Designing a minibinder against a mycobacterial thioesterase

The target is a thioesterase superfamily protein from Mycobacteriaceae: MSENDARPRSAGPGTRLRIEPRWTDLDPQGHVTNSVFLVYAEEARARYLRDLVPGVWNSIVVVHNSVDYHAPVFETDVVEIVSSIERVGTSSLTTVSEMSTARGRCATVRTVQVVLGEDGTKSRPWTEPERAALNGALAKEG

The starting design is a 72-residue minibinder: SREPGDEVLGRYTSRGPKVEDSEVELLRDADGRPRRRIDVTFRPEFYREMRNVATYARAFDEIQDAALRALQ

A model of the two together, with the target as the first chain:
Amino acid sequence: MSENDARPRSAGPGTRLRIEPRWTDLDPQGHVTNSVFLVYAEEARARYLRDLVPGVWNSIVVVHNSVDYHAPVFETDVVEIVSSIERVGTSSLTTVSEMSTARGRCATVRTVQVVLGEDGTKSRPWTEPERAALNGALAKEG
Amino acid sequence: SREPGDEVLGRYTSRGPKVEDSEVELLRDADGRPRRRIDVTFRPEFYREMRNVATYARAFDEIQDAALRALQ
């Protein structure tokens, strides 16, 4: 992508990802299987969080997912995913991934993740640098 | 999440060995289009297992299938 150094930081709120459904993503009716939207959302979150809080991905776990299914997605569609942070708790993070195709809105995935401590069994508070990075990404500028 | 004008057509809730709480809602939006919402909260004992998307996506499929059978 070329020489447009005029772009400030990101192209918009959160991160953007485009996914073309794979043959194995489809159910027998030729629609993307509903649970596959979780896979798409995880890909988007992984890319987003890798840059925002390097090294944290291997310590976070999913504790809650909420999926709104708005419309089916077909094999020839391209899914555009826009992800952002909705909330930062003491040990938790809520991310929203909005998904659409050329035909409109198809899914909204909200995921709550918790960061685990060194023993991998209990949550821990975000560190100060982690919390600052996450809060800096929150869409709360008034 | 539920939006203004949404009509709830059916609701299914469950708990399981790894799932603290789940809810499936069949909805009709303000424009009359069908949609559905699925919420799953995992039990703390299984958080490490739920690091893998294939594992928690399978739980969603199972819950959705159970809800559809129950709600017809």
């Amino acid at each position: 992508m070329s020489e447009n150094d005029a772009r400030p930081r990101s192209a918009g709120p959160g991160t953007r990802l485009r996914i073309e459904p794979r043959w194995t993503d489809l159910d027998p009716q030729g629609h993307v299987t509903n649970s596959v939207f979780l896979v798409y959302a995880e890909e988007a979150r992984a890319r987003y969080l890798r840059d925002l809080v390097p090294g944290v991905w291997n310590s976070i776990v999913v504790v809650h997912n909420s999926v709104d299914y708005h419309a089916p997605v077909f094999e020839t569609d391209v899914v555009e995913i826009v992800s952002s942070i909705e909330r930062v708790g003491t040990s938790s993070l809520t991310t929203v991934s909005e998904m659409s195709t050329a035909r409109g809105r198809c899914a909204t995935v909200r995921t709550v993740q918790v960061v685990l401590g060194e023993d991998g069994t209990k949550s821990r508070p975000w560190t100060e640098p982690e919390r600052a990075a996450l809060n800096g990404a929150l869409a709360k500028e008034g | 999440s539920r939006e203004p004008g949404d009509e709830v057509l059916g609701r299914y809730t469950s708990r399981g060995p790894k799932v603290e709480d789940s809810e499936v809602e069949l909805l009709r939006d303000a424009d009359g289009r069908p949609r559905r919402r699925i919420d799953v909260t995992f039990r703390p004992e299984f958080y490490r297992e739920m690091r893998n998307v294939a594992t928690y996506a399978r739980a969603f499929d199972e819950i959705q299938d159970a809800a559809l059978r129950a709600l017809q």

The site centres on an exposed target strand, running from Ile60 to Tyr69, and a neighbouring helix that carries Asn34, Ser35, Leu38, Val39 and Glu42. The binder lays its third strand, residues 35 to 42, along the target strand and pairs with it through backbone hydrogen bonds. Its first helix covers the target's Val61, and its second faces the target helix. All structures and effects described here come from computer prediction, and none is measured. Each round alters the working design, meaning the best one so far.

What does S1N do at the binder's amino terminus? The prediction is essentially unchanged, and the starting design stays. Ser1 makes a backbone hydrogen bond with the target's Asp68, whereas Asn1 keeps no steady contact. Chain ends are often mobile, so this bond probably contributes little.

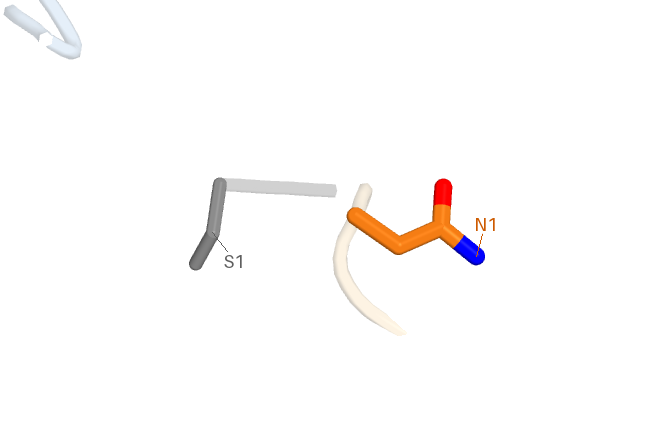
S1N, with the old binder laid onto the new pose and no target residue near enough to draw; close-ups show old side chains in gray, new ones in orange and target residues in blue. Each close-up shows one of several predicted models, with close polar atoms joined by dashes; only those that persist from model to model count as bonds in the text.

How does R51Q, in the first helix, fare? It comes out level in the prediction and is not kept. Like arginine, glutamine rests against the target's Val61, and it adds a hydrogen bond to the backbone of Ile60. The positive charge appears dispensable.

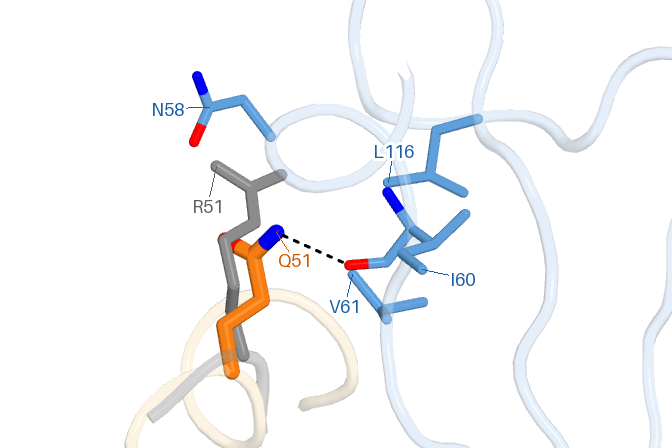
R51Q with the target's Asn58, Ile60, Val61 and Leu116.

What happens with I38Q, midway along the pairing strand? The predicted effect is strongly negative, and the substitution is dropped. Ile38 pairs its backbone with the target's Val67 and leans on Tyr69, but the variant cannot be placed reliably on the target. Glutamine has the same backbone groups, which suggests that isoleucine's branched, hydrophobic side chain helps hold the strand in position.

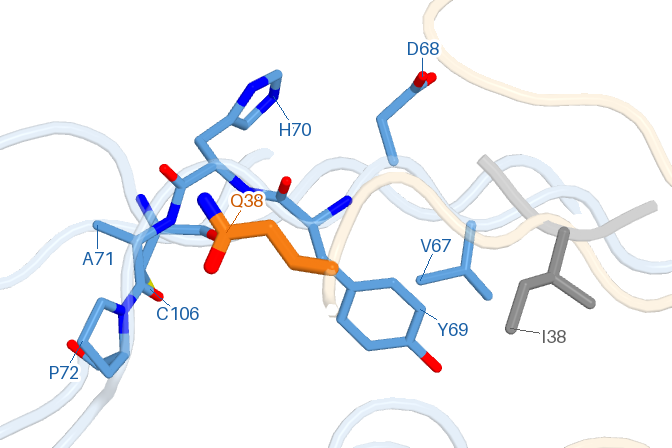
I38Q laid onto the earlier pose, near the target's Val67, Asp68, Tyr69 and His70.

What does F42Y change at the end of that strand? The variant is predicted to bind more tightly and becomes the working design. Tyrosine keeps phenylalanine's packing on the target's Val62 and Val63 and its backbone pairing with Val63, and also touches His64. Elsewhere, the binder's Met50 pairs with and rests on Val62, and its Arg36 bonds to Asn34, though its Val53 leaves Leu38. A ring tipped with a hydroxyl plausibly suits this mix of hydrophobic and polar neighbours.

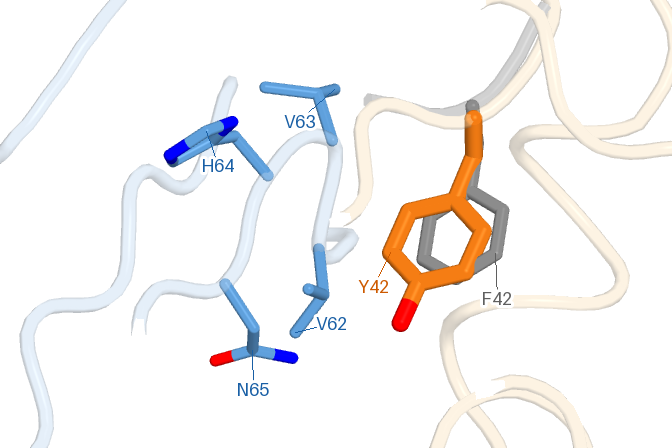
F42Y with the target's Val62, Val63, His64 and Asn65.

How do R36M and R37F in the strand combine with Y56Q in the second helix? The trio comes out ahead in the prediction, and all three substitutions join Tyr42 in the working design. Met36 retains the backbone pairing with the target's Tyr69, but not arginine's packing there or its bond to Asn34. Phe37 covers Ser66 as well as Asp68. Gln56 stays against Val62 and trades tyrosine's hydrogen bonds with Glu42 and Arg45 for one with Asn65, which the binder's Tyr42 now also touches, while Met50 leaves Val62. Closer engagement of the target strand may explain the gain, but no single substitution can be credited.

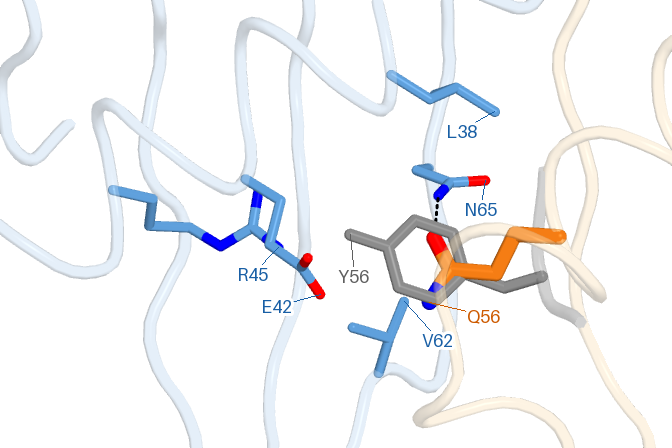
Y56Q with the target's Leu38, Glu42, Arg45, Val62 and Asn65.

Does D39S, in the pairing strand, make a difference? The predicted effect is neutral, so Asp39 stays. Serine still lies against the target's Ser66 but lacks aspartate's hydrogen bond to His64. Neither that bond nor the charge seems essential.

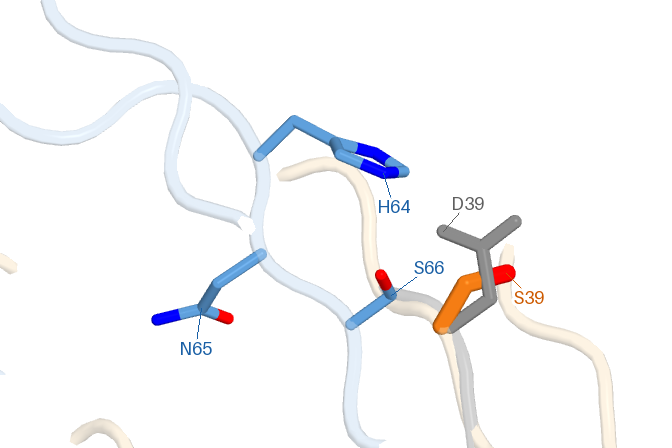
D39S with the target's His64, Asn65 and Ser66.

And the same exchange in the second helix, D61S? The variant is predicted to bind about as well and is set aside. Both side chains hydrogen bond to the target's Ser35, so a small neutral group can apparently do the acid's job.

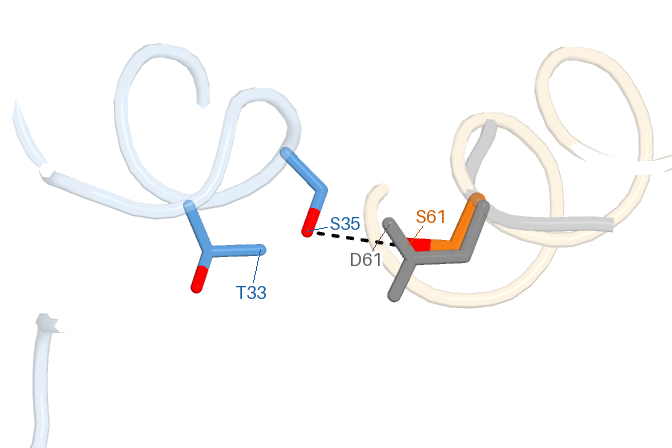
D61S with the target's Thr33 and Ser35.

What follows from S1E, F37A and Y42F together? This design is predicted to bind more weakly and is not kept. Glu1 loses serine's hydrogen bonds to the target's Asp68, and Ala37 only grazes Val67 and Asp68 where phenylalanine covers Ser66 and Asp68. Phe42 still holds Val62 and Val63, but gives up His64 and the packing and hydrogen bond with Asn65. The result agrees with the earlier gain from Tyr42, although the other two substitutions may share the cost.

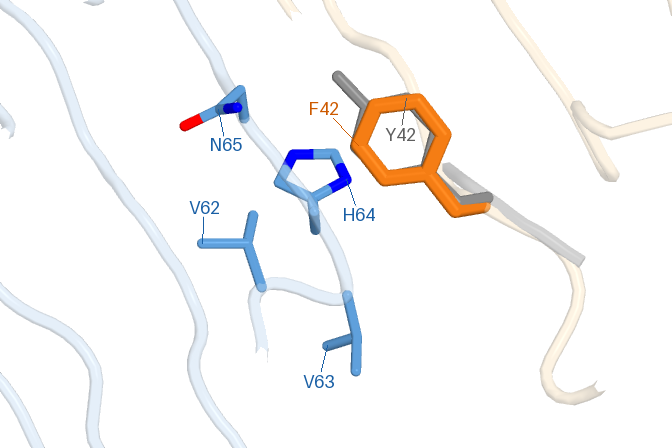
Y42F with the target's Val62, Val63, His64 and Asn65.

How does the second helix respond to V53K, F60L and Q64P? The variant falls far behind in the prediction and is discarded. Lys53 forms a salt bridge with the target's Glu43 but abandons valine's packing on Leu38 and Val39. Leu60 touches Ser35 and Leu38 without reaching Asn65, Ser66 and Val67 as phenylalanine does. Pro64 loses glutamine's bond to Asn34, and proline tends to disrupt helices. Any of these could outweigh the new salt bridge.

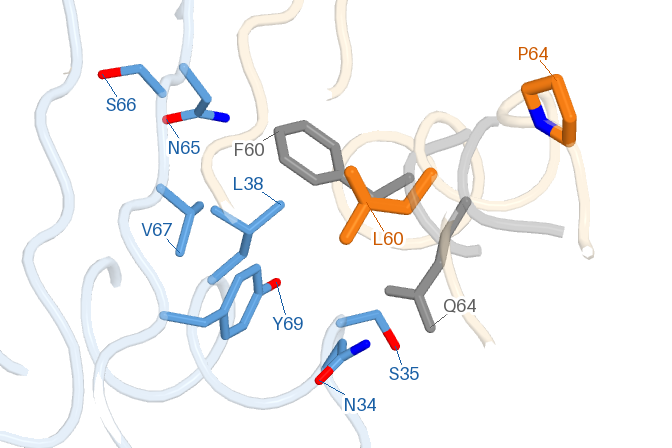
F60L and Q64P with target residues including Asn34, Ser35, Leu38, Asn65 and Val67.

What about R35L in the strand with R48D and R51E in the first helix? The predicted effect is large and negative, so the arginines remain. In the working design, Arg35 forms a salt bridge with the target's Asp68 and bonds to His70, Arg48 bonds to the backbone of Gly120, and Arg51 engages Asn58 and Val61. The variant has no dependable placement. Losing the salt bridge may matter, as may the sharp swing toward negative charge, but this round cannot separate them.

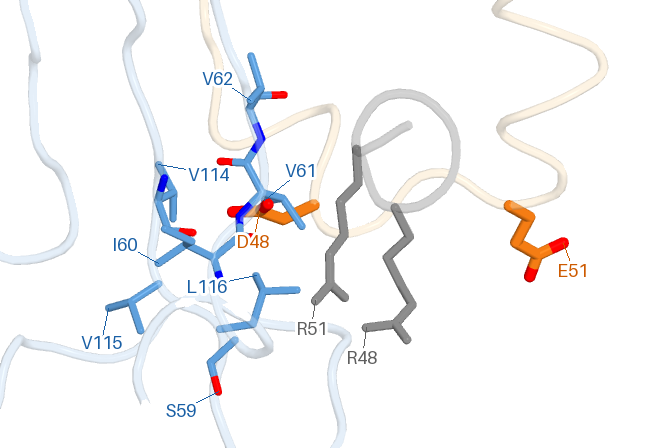
R48D and R51E laid onto the earlier pose, near the target's Ile60, Val61, Val62 and Leu116.

What does T41I do within the pairing strand? The prediction hardly moves, and Thr41 stays. Isoleucine replaces a hydrogen bond to the target's His64 with packing on it, and the binder's Val40 loses its backbone bond to the same histidine. Both side chains branch close to the backbone, a shape that suits strands and may matter more here than polarity.

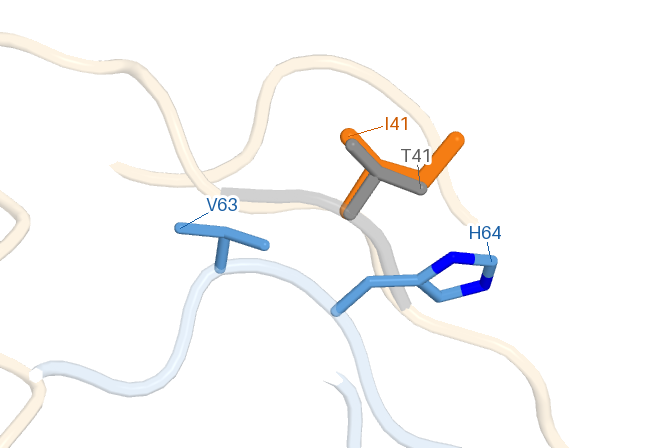
T41I with the target's Val63 and His64.

How do F37I and V40D in the strand fare alongside Q64M in the second helix? The design is predicted to bind much more weakly and is dropped. No reliable arrangement emerges to replace Phe37's packing on the target's Ser66 and Asp68, Val40's backbone bonds with His64 and Asn65, or Gln64's bond to Asn34. Asp40 is a reasonable suspect, since aspartate favors strands poorly and is costly to bury, but it is not tested alone.

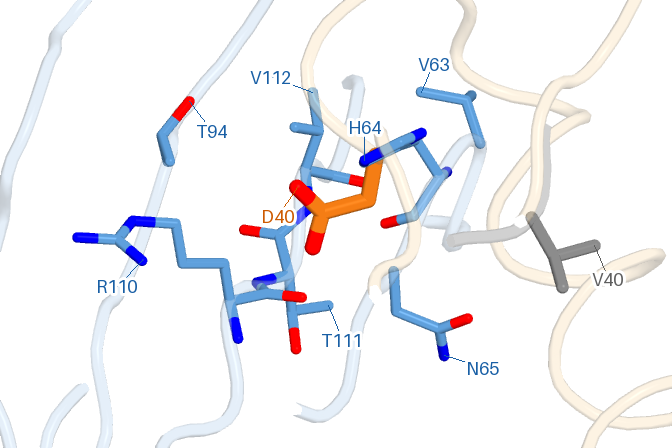
V40D laid onto the earlier pose, near the target's Val63, His64 and Asn65.

What comes of pairing E3Q, near the terminus, with A57Y and F60Y in the second helix? The combination lands far behind in the prediction and is not adopted. Gln3 loses glutamate's salt bridge with the target's Arg105. Tyr57 presses on Ser35 and Val39, where alanine only brushes the target helix. Tyr60 keeps Leu38 and Val67 but loses Asn65 and Ser66, and the binder's Tyr42 also stops packing on Asn65. The added bulk may unsettle the helix, though the cause remains open.

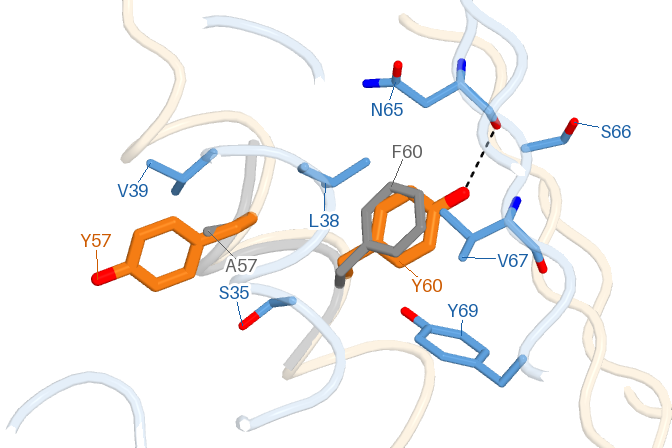
F60Y and A57Y with target residues including Ser35, Leu38, Val39, Asn65 and Val67.

What if E3L is combined with R51A and A57M? The predicted effect is about neutral, leaving the working design as it is. Leu3 gives up the salt bridge with the target's Arg105, and also the proximity of a like charge on Asp68. Ala51 keeps Val61 but loses Asn58, while Met57 settles against Ser35, Val36 and Val39. Gains and losses may cancel, but the Arg105 bridge looks optional, and position 57 has room for a flexible side chain.

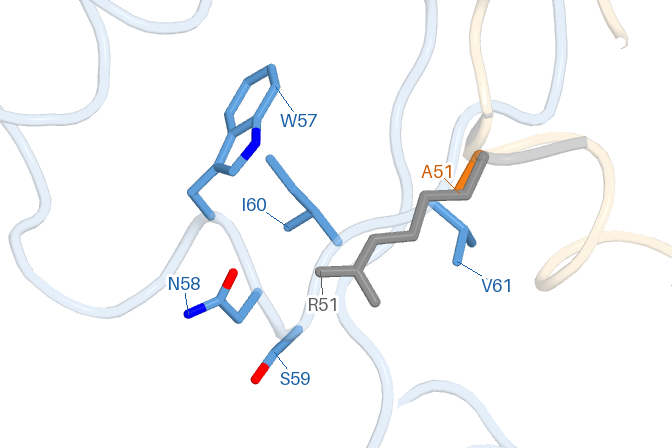
R51A with target residues Trp57 through Val61.

How does R51L behave alone? It draws level in the prediction and is not carried forward. Leucine keeps the packing on the target's Val61 and sheds arginine's hydrogen bonds to Asn58. As with glutamine and alanine, the result suggests that arginine's polar tip adds little.

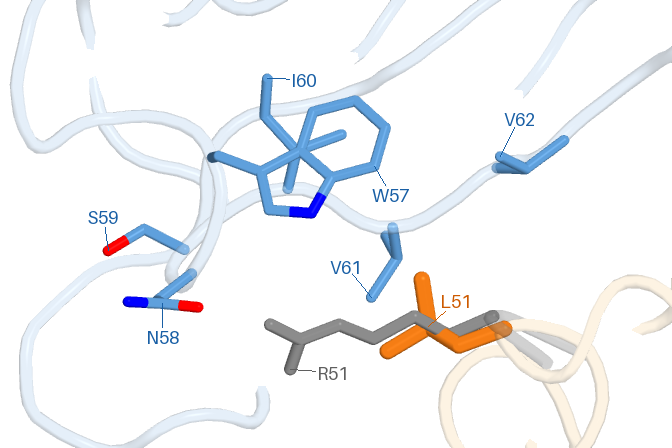
R51L with target residues Trp57 through Val62.

What do F37W, I38G and Y42W do to the pairing strand? Predicted binding is far weaker, and none is kept. The replaced residues contact the target strand from Val62 to Asp68, and the variant finds no convincing position. Glycine removes the side chain at position 38 and loosens the backbone, while either tryptophan may be too large. The three effects cannot be told apart.

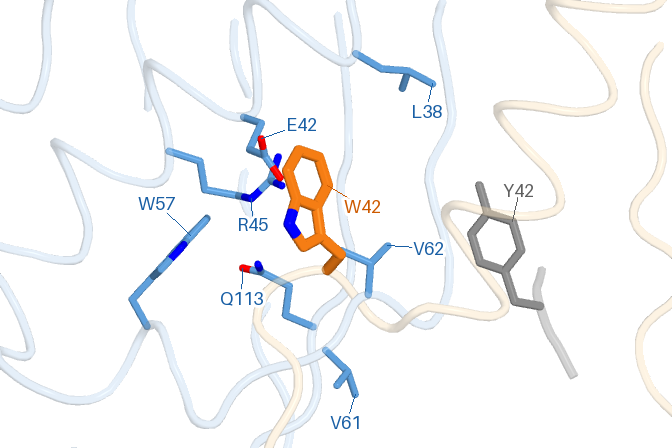
Y42W laid onto the earlier pose, near the target's Leu38, Glu42, Arg45 and Val62.

What is the effect of V40L in the same strand? The variant is predicted to bind much as before, so Val40 stays. Leucine preserves the backbone pairing with the target's Asn65, although the bonds from binder positions 40 and 41 to His64 disappear. A somewhat larger hydrophobic residue seems to fit, and those bonds again look dispensable.

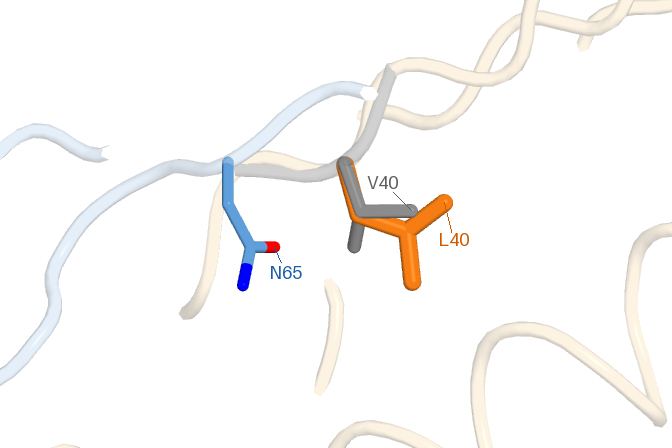
V40L with the target's Asn65.

How does R48P play out in the first helix? It comes out even in the prediction and is left aside. Arginine's hydrogen bond to the backbone of the target's Gly120 gives way to glancing contact with Val61 and Gly120. Proline is often tolerated near the start of a helix, which may explain the small effect.

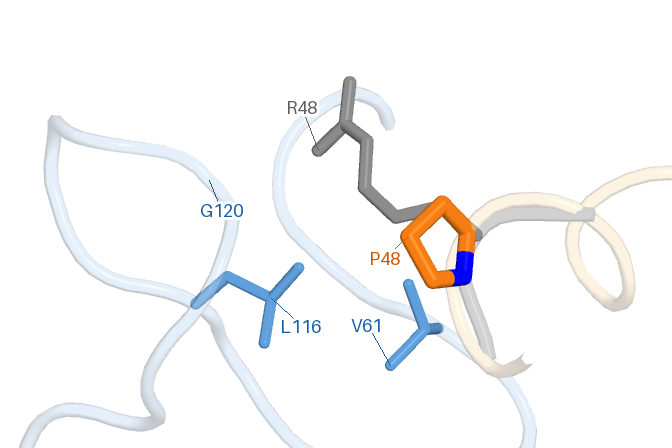
R48P with the target's Val61, Leu116 and Gly120.

What does I38Y do in the middle of the strand? The predicted effect is sharply negative, and Ile38 stays. Isoleucine pairs its backbone with the target's Val67, whereas the tyrosine variant has no trustworthy placement. That backbone contact alone does not explain the result. Taken with glutamine, and less directly glycine, it suggests a need for a hydrophobic side chain of about isoleucine's size and shape.

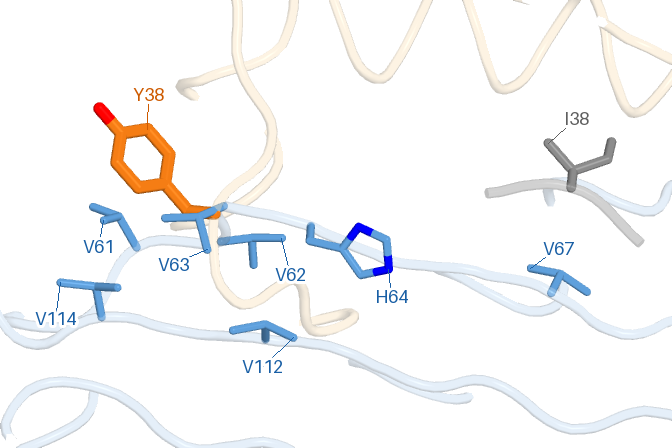
I38Y laid onto the earlier pose, near the target's Val62, Val63, His64 and Val67.

The best design overall carries R36M, R37F, F42Y and Y56Q. It has a confidently modelled interface and is predicted to bind far more tightly than the starting design.

Its sequence is: SREPGDEVLGRYTSRGPKVEDSEVELLRDADGRPRMFIDVTYRPEFYREMRNVATQARAFDEIQDAALRALQ

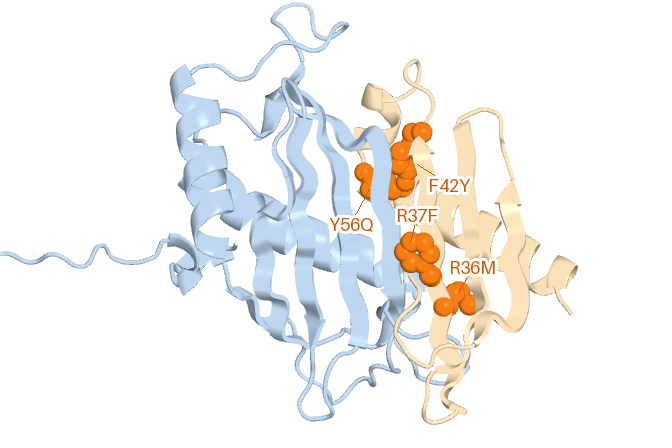
The final complex, with the target in pale blue, the binder in pale orange and side chains that differ from the start as orange spheres.

What does this target want from a binder? The predictions favor a strand whose positions 36, 38, 40 and 42 pair with the target's Tyr69, Val67, Asn65 and Val63. The clearest preferences are isoleucine at 38 and tyrosine at 42, with valine or leucine accepted at 40. Met36, Phe37 and Gln56 are favored as a group. The binder's Val53 and Phe60 supply hydrophobic packing around the target's Leu38, while its Arg35 and Gln64 make polar links to Asp68 and Asn34. These are worth retaining, although they are only ever changed in combination.

Binder positions 1, 39, 41, 48, 51 and 61 accept the single substitutions tried, with no predicted gain. The predictions argue most directly against glutamine or tyrosine at 38. With less certainty, they also disfavor glycine at 38, aspartate at 40, tryptophan at 37 and 42, proline at 64, tyrosines at both 57 and 60, and stripping Arg35 while making the first helix acidic.